Q: The target is a MurR/RpiR family transcriptional regulator from an unclassified Clostridium: MLENLCTPSNISQFEAAIQLMLESDQLYILGMRSSKALALYFEYVAERFYPHIRQLSREEEFVYDRIAINTTPKDVLLVYSVWPCTKKTIRVAELAHNLGIPMILITNTSLNPLVKIADVVIDTNSVNHPSGDTALMLVTEALMSELGRRTAPESMKNIEKIEQALNDNGLILWEN

The starting minibinder is: SKEKNLRFAEFTLKYAIIRYKLKKNAKKNPEKREELIEQMKELFKEYGGILDDDGDLKNIKRVTRLFSL

Computed backbone of the complex, before any changes:
Amino acid sequence: MLENLCTPSNISQFEAAIQLMLESDQLYILGMRSSKALALYFEYVAERFYPHIRQLSREEEFVYDRIAINTTPKDVLLVYSVWPCTKKTIRVAELAHNLGIPMILITNTSLNPLVKIADVVIDTNSVNHPSGDTALMLVTEALMSELGRRTAPESMKNIEKIEQALNDNGLILWEN
Amino acid sequence: SKEKNLRFAEFTLKYAIIRYKLKKNAKKNPEKREELIEQMKELFKEYGGILDDDGDLKNIKRVTRLFSL
């Protein structure tokens, strides 16, 4: 199952996703229900070294307002949408698409209706696997790793500042 | 370059998969863990030409540490 993430098509789409994110002004992350955790996690980890990121999953009714007011075609929307698809996710993604916002779709099946409007599609092909959400998490971690690598040294300077602040304030319990 | 970037994308996905499998099998299956460690060594050998430049592996590892912080 997981080895299928590394098909030539997925590797090409993964690279295209990174290029869209690096070229954009803002990266917006959307995921609902079970995908909400992935969207929040992406922002939580990445904002510490990639500050032009914002999750939209906790905006509730205001997500439409945020898309209409705060996004431009120079931004990119990353959407987690897995089968069975949440209609609100589809509607928000369609709104952004109609406004000309580039879209990265991370999905577990090519049957997702957003496949036809996304600029980049990473399909884990994991809808029938009991641990299918693991594949989405691994794609997410790989995306974050590459974002950090490709924005060095500034990204590494930000990480160093965070590590220093945590250590200076004794905020992390280490074993050693 | 675009070719180097594509190779890194490939490496990063493969690396993430092996790291996950190692965590999953760390305490339950010593034979599977040894197999995965060998797979990791082969991955670093296969991609060693791009990993030796610019401290990229160190930077990837620094980002990865944030996943649990």

Where do they meet?

A: Binder helix 1 lies along target helices bearing Leu2, Phe14 and Ala142, while helix 3 and the tail reach target Arg48, Phe49 and Met156. All structures and binding effects here are model predictions, not experimental findings.

Q: Every swap is in the binder, and each mutant builds on the current lead. Take leucine 13 to tryptophan, valine 63 to tyrosine and leucine 66 to glutamate. Leu13, in helix 1, touches target Phe14 and Ala142; Val63 and Leu66, in helix 3, touch target Phe49. How does this rate?

A: Very harmful, most likely. No reliable complex emerges. Bulk or charge may disrupt these hydrophobic contacts.

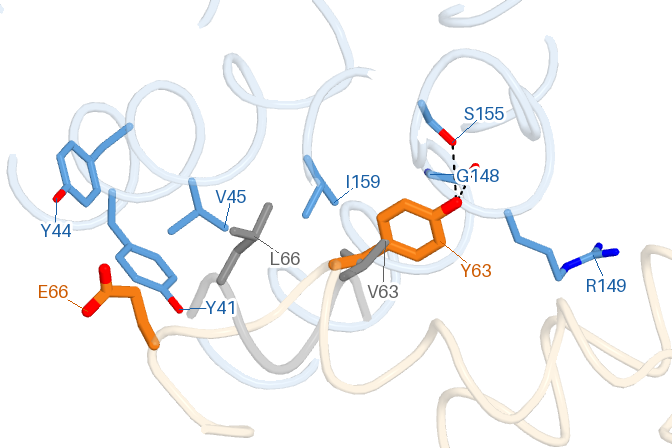
Valine 63 to tyrosine and leucine 66 to glutamate near target Val45 and Ile159, with old side chains gray, new ones orange and target residues blue. Here and below, any dashes link polar atoms that lie close in one sampled model; some don't hold up in repeat predictions, and the text doesn't count them.

Q: Asparagine 5 to aspartate, threonine 12 to asparagine and asparagine 59 to valine? The originals meet target Arg150, Glu146 and Met156, respectively. Is binding favored?

A: It is, by prediction, and this becomes the current lead. Asp5 pairs with target Arg149 and Arg150, though near like-charged Glu15. Asn12 hydrogen-bonds to target Ser145 and Glu146, and Val59 adds packing against Gly148 and Arg149. Any of these could contribute.

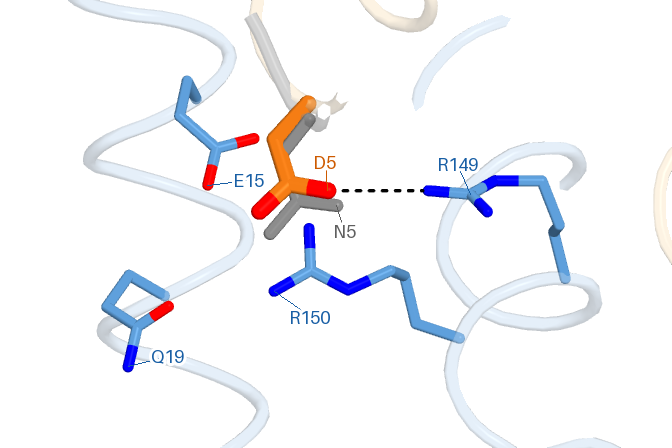
Asparagine 5 to aspartate, with target Glu15, Arg149 and Arg150.

Q: Lysine 21 to arginine and leucine 69 to glutamine? Lys21 pairs with target Glu3; the terminal Leu69 touches target Ile172 and bonds through its backbone to Tyr44. Is affinity enhanced?

A: Yes, predicted affinity rises, and both swaps carry forward. Arg21 keeps the salt bridge. Gln69 leaves target Ile172 but adds a backbone hydrogen bond to Arg48, which may help anchor the tail.

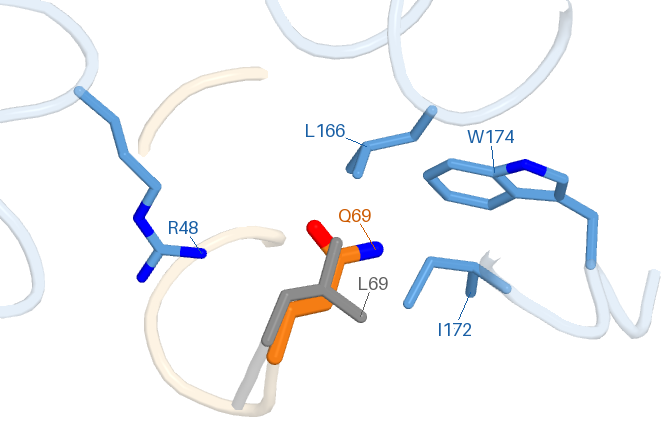
Leucine 69 to glutamine, with target Arg48 and Ile172.

Q: Rate leucine 6 to phenylalanine with glutamine 69 to phenylalanine. Leu6 touches target Ile11 and Glu15; Gln69 bonds to target Tyr44 and Arg48.

A: Harmful, most likely. Phe6 loses target Glu15, and Phe69 trades the Arg48 bond for packing on Trp174, apparently a poor exchange overall.

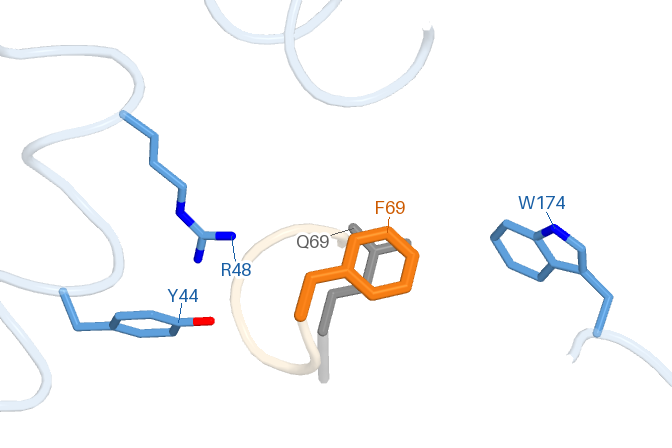
Glutamine 69 to phenylalanine, with target Tyr44, Arg48 and Trp174.

Q: Aspartate 5 to asparagine and aspartate 56 to serine? They form salt bridges with target Arg150 and Arg149, respectively. Is binding favored?

A: The prediction favors it, making this the current lead. Both bridges go, but Asn5 hydrogen-bonds to target Arg149, which Ser56 still touches. Relieving repulsion from target Glu15 may outweigh the losses.

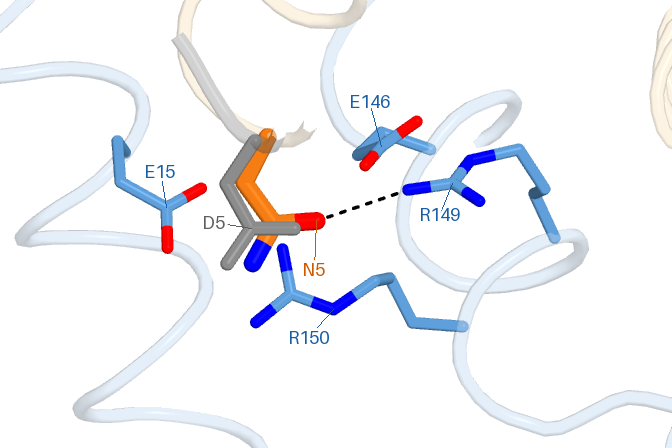
Aspartate 5 to asparagine, with target Glu15, Arg149 and Arg150.

Q: Leucine 13 to arginine, leucine 66 to arginine and phenylalanine 67 to leucine? The originals pack against target Phe14, Phe49 and Val45, respectively. Does affinity improve?

A: No, predicted affinity falls sharply, with no dependable pose. Charges in hydrophobic sites are a plausible cause, as is losing the ring.

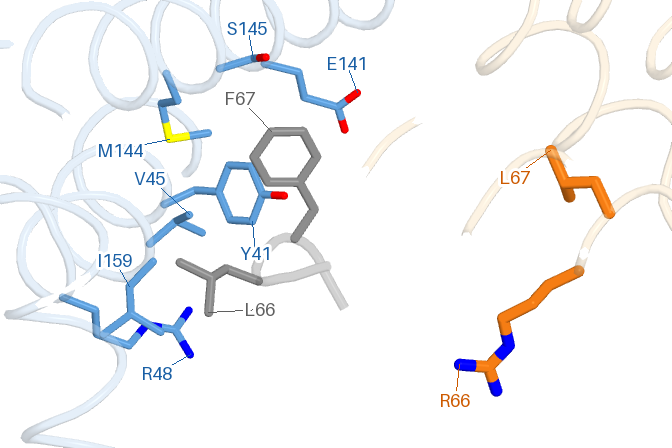
Leucine 66 to arginine and phenylalanine 67 to leucine, overlaid on the earlier pose near target Val45 and Arg48.

Q: Rate arginine 21 to lysine, glycine 48 to alanine and arginine 62 to lysine. The arginines pair with target Glu3 and Glu163; Gly48, in helix 2, has no steady contact.

A: Neutral, most likely, so the lead stays. Ala48 also makes no lasting contact, and both lysines keep their bridges, suggesting either positive side chain serves.

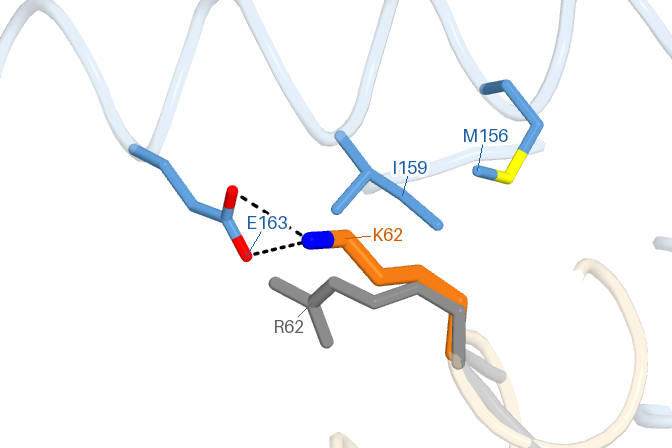
Arginine 62 to lysine, with target Met156, Ile159 and Glu163.

Q: Arginine 21 to asparagine, arginine 62 to tyrosine and valine 63 to leucine? The arginines hold those same bridges, and Val63 touches target Phe49 and Ser145. Is binding favored?

A: It is predicted to suffer. Both bridges vanish, though Tyr62 hydrogen-bonds to target Glu163. Leu63 adds target Gly148, but binder Leu66 loses Arg48 and Ile159, perhaps through crowding.

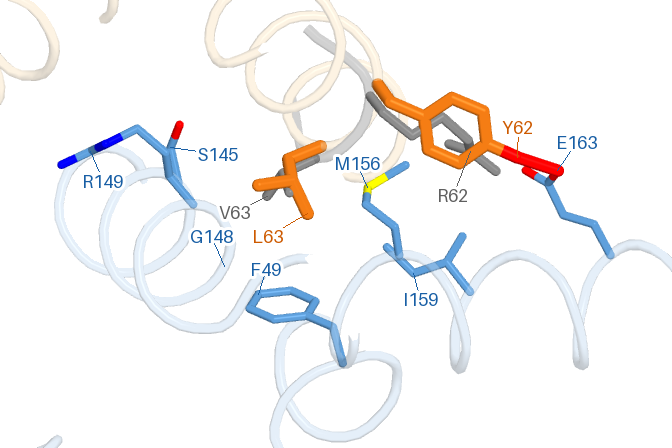
Valine 63 to leucine and arginine 62 to tyrosine, with target Phe49 and Glu163.

Q: Phenylalanine 8 to leucine and arginine 62 to lysine? Phe8 rests on target Arg149, and Arg62 pairs with target Glu163. Is affinity enhanced?

A: No, diminished in the model, although both contacts persist. Lys62 appeared tolerated earlier, so suspicion falls on losing a ring that suits arginine's flat, charged end.

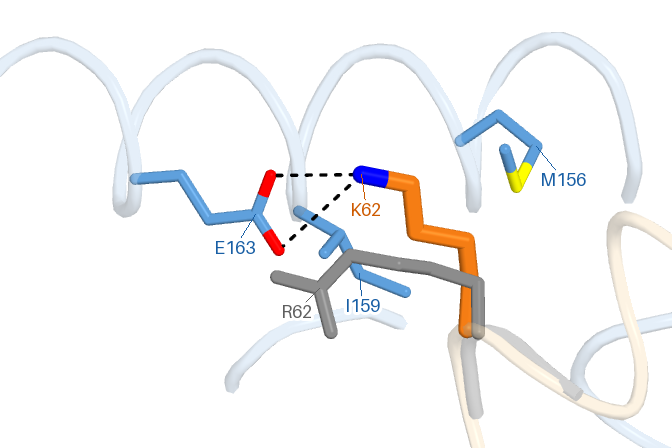
Arginine 62 to lysine beside target Met156 and Glu163.

Q: Rate lysine 4 to aspartate with leucine 66 to aspartate. Lys4 has no stable contact; Leu66 packs against target Arg48, Phe49 and Ile159.

A: Probably harmful. Asp4 stays unengaged. Asp66 gains a salt bridge to target Arg48, which seemingly cannot replace the lost hydrophobic packing.

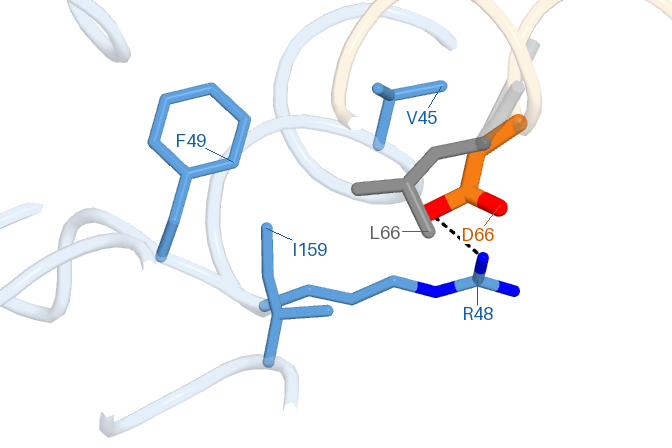
Leucine 66 to aspartate, with target Arg48, Phe49 and Ile159.

Q: Valine 63 to glutamine and threonine 64 to phenylalanine? Val63 touches target Phe49 and Ser145, which Thr64 only grazes. Is binding favored?

A: It is strongly disfavored in the prediction. Gln63 bonds to the backbone of target Met144, and Phe64 packs against Ser145. These gains don't explain the drop; space may be tight.

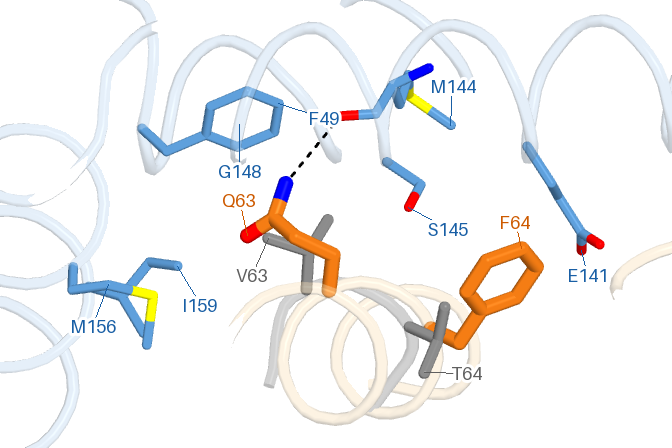
Valine 63 to glutamine and threonine 64 to phenylalanine, with target Phe49, Met144 and Ser145.

Q: Leucine 6 to proline and asparagine 12 to isoleucine? Leu6 touches target Ile11 and Glu15; Asn12 hydrogen-bonds to target Glu146. Does affinity rise?

A: No, computed affinity is greatly diminished. Pro6 hardly reaches its partners and may distort helix 1, while Ile12 packs without the hydrogen bond.

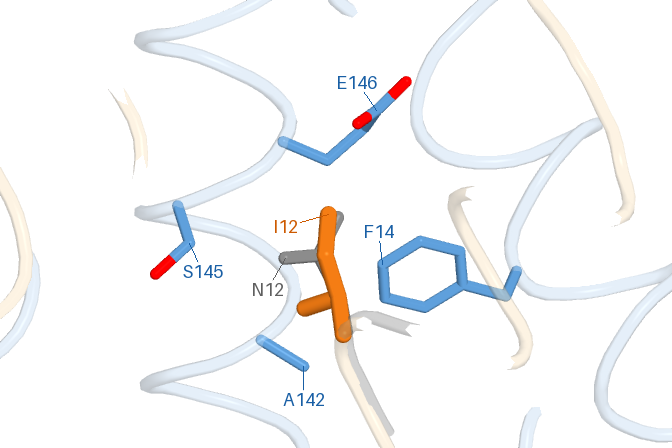
Asparagine 12 to isoleucine, with target Ala142 and Glu146.

Q: Rate asparagine 5 to tyrosine with valine 59 to serine. Asn5 bonds to target Arg149; Val59 touches target Arg149, Ala152 and Met156.

A: Neutral, most likely, leaving the lead unchanged. Tyr5 loses the bond and Ser59 loses target Ala152, but binder Ser56 now bonds to Arg149, perhaps compensating.

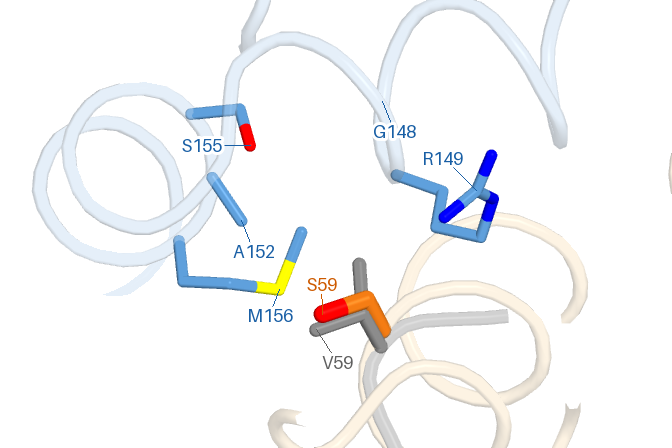
Valine 59 to serine, with target Arg149, Ala152 and Met156.

Q: Asparagine 5 to tryptophan and threonine 64 to tyrosine? Asn5 bonds to target Arg149, and Thr64 brushes target Ser145. Is binding favored?

A: It is disfavored, by prediction. Trp5 drops the bond, Tyr64 packs against target Ser145, and binder Leu13 loses Val139 and Ala142. The added bulk may shift helix 1.

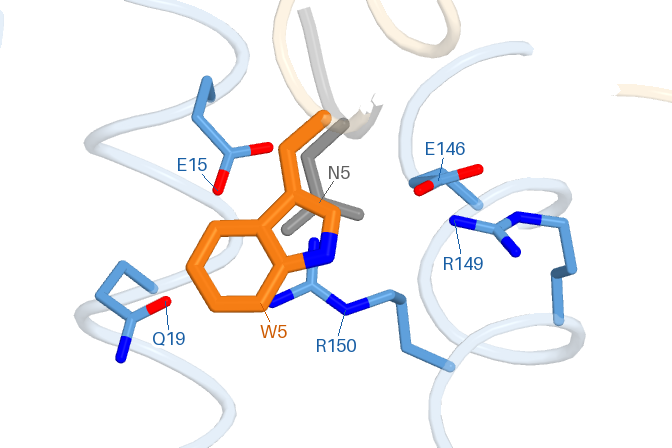
Asparagine 5 to tryptophan, with target Glu15, Arg149 and Arg150.

Q: Leucine 13 to alanine, arginine 62 to histidine and threonine 64 to tyrosine? Leu13 contacts target Leu5, Phe14, Val139 and Ala142; Arg62 pairs with Glu163; Thr64 skims Ser145. Is affinity enhanced?

A: No, predicted affinity is much lower. Ala13 seems too short to fill its pocket, His62 loses the bridge, and Tyr64 again meets target Ser145.

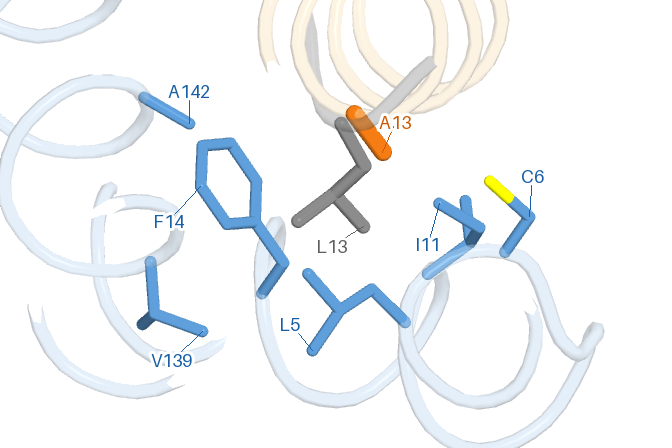
Leucine 13 to alanine, with target Leu5, Phe14, Val139 and Ala142.

Q: Rate isoleucine 17 to phenylalanine, arginine 19 to phenylalanine and phenylalanine 67 to lysine. Ile17 touches target Leu2 and Leu5, Arg19 pairs with Glu141, and Phe67 packs against Val45 and Met144.

A: Harmful, most likely. Lys67 takes over the bridge to target Glu141 as Phe19 disengages. Phe17 leaves target Leu5 for Met1 and Leu138, and binder Arg21 loses Glu3, so helix 1 may sit less well.

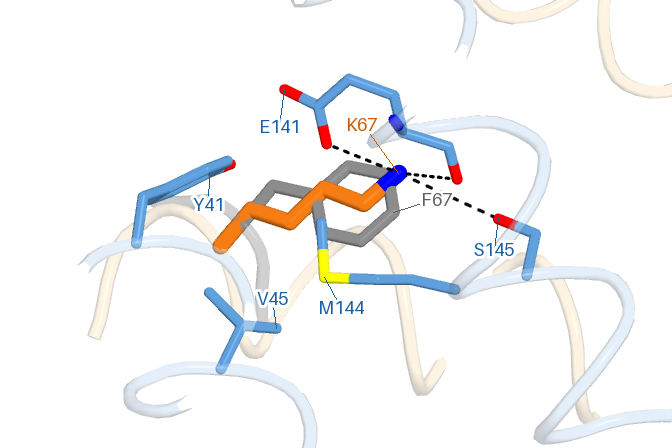
Phenylalanine 67 to lysine, with target Val45, Glu141 and Met144.

Q: Leucine 13 to isoleucine and valine 63 to serine? Leu13 fills the pocket by target Phe14, and Val63 touches target Phe49. Is binding favored?

A: The model disfavors it. Ile13 gains target Cys6 but loses Val139 and Ala142, and Ser63 loses Phe49. Both shape and hydrophobicity may matter.

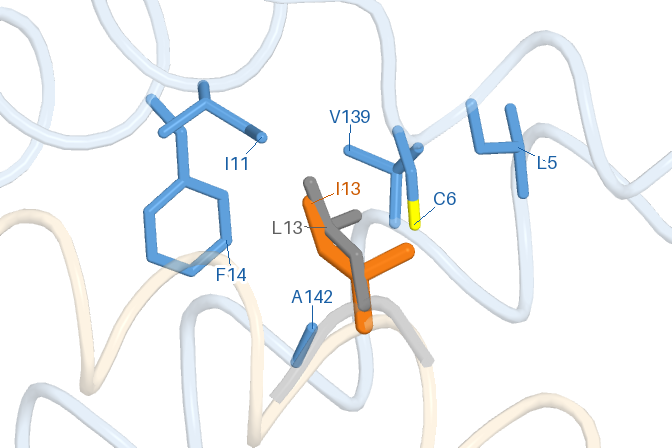
Leucine 13 to isoleucine, with target Cys6, Phe14, Val139 and Ala142.

Q: Which design comes out on top?

A: The current lead, predicted to bind far better than the start, with a confidently modelled interface. It keeps the swaps giving Asn12, Arg21, Ser56, Val59 and Gln69, while position 5 is asparagine again: SKEKNLRFAEFNLKYAIIRYRLKKNAKKNPEKREELIEQMKELFKEYGGILDDDGSLKVIKRVTRLFSQ

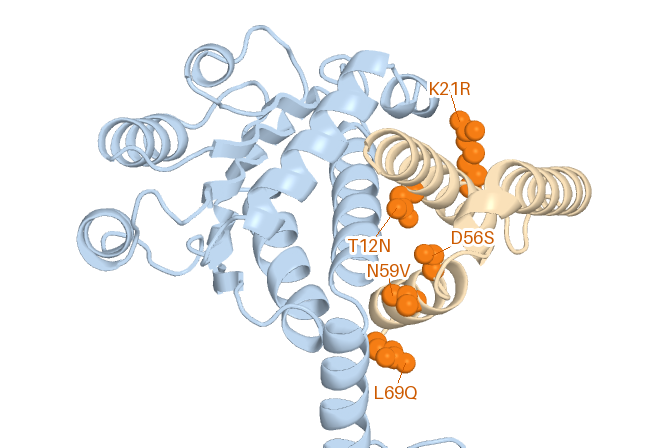
The final complex, with the target pale blue, the binder pale orange and side chains that differ from the start as orange spheres.

Q: What does this target want from a binder?

A: The predictions favor well-fitted hydrophobic side chains: Leu13 against target Phe14 and Ala142, Val63 and Leu66 against Phe49, and Phe67 against Val45 and Met144. Around these, they favor a ring at binder position 8, a hydrogen-bond donor at 12 for target Glu146, and positive residues at 19, 21 and 62 for Glu141, Glu3 and Glu163. The best model also has uncharged residues at 5 and 56 and a tail bonded to target Tyr44.

Swaps were always combined, so individual roles are inferred. Still, the predictions argue against charges at binder positions 13, 66 and 67, reshaping 13 or 63, large rings at 64, and proline within helix 1.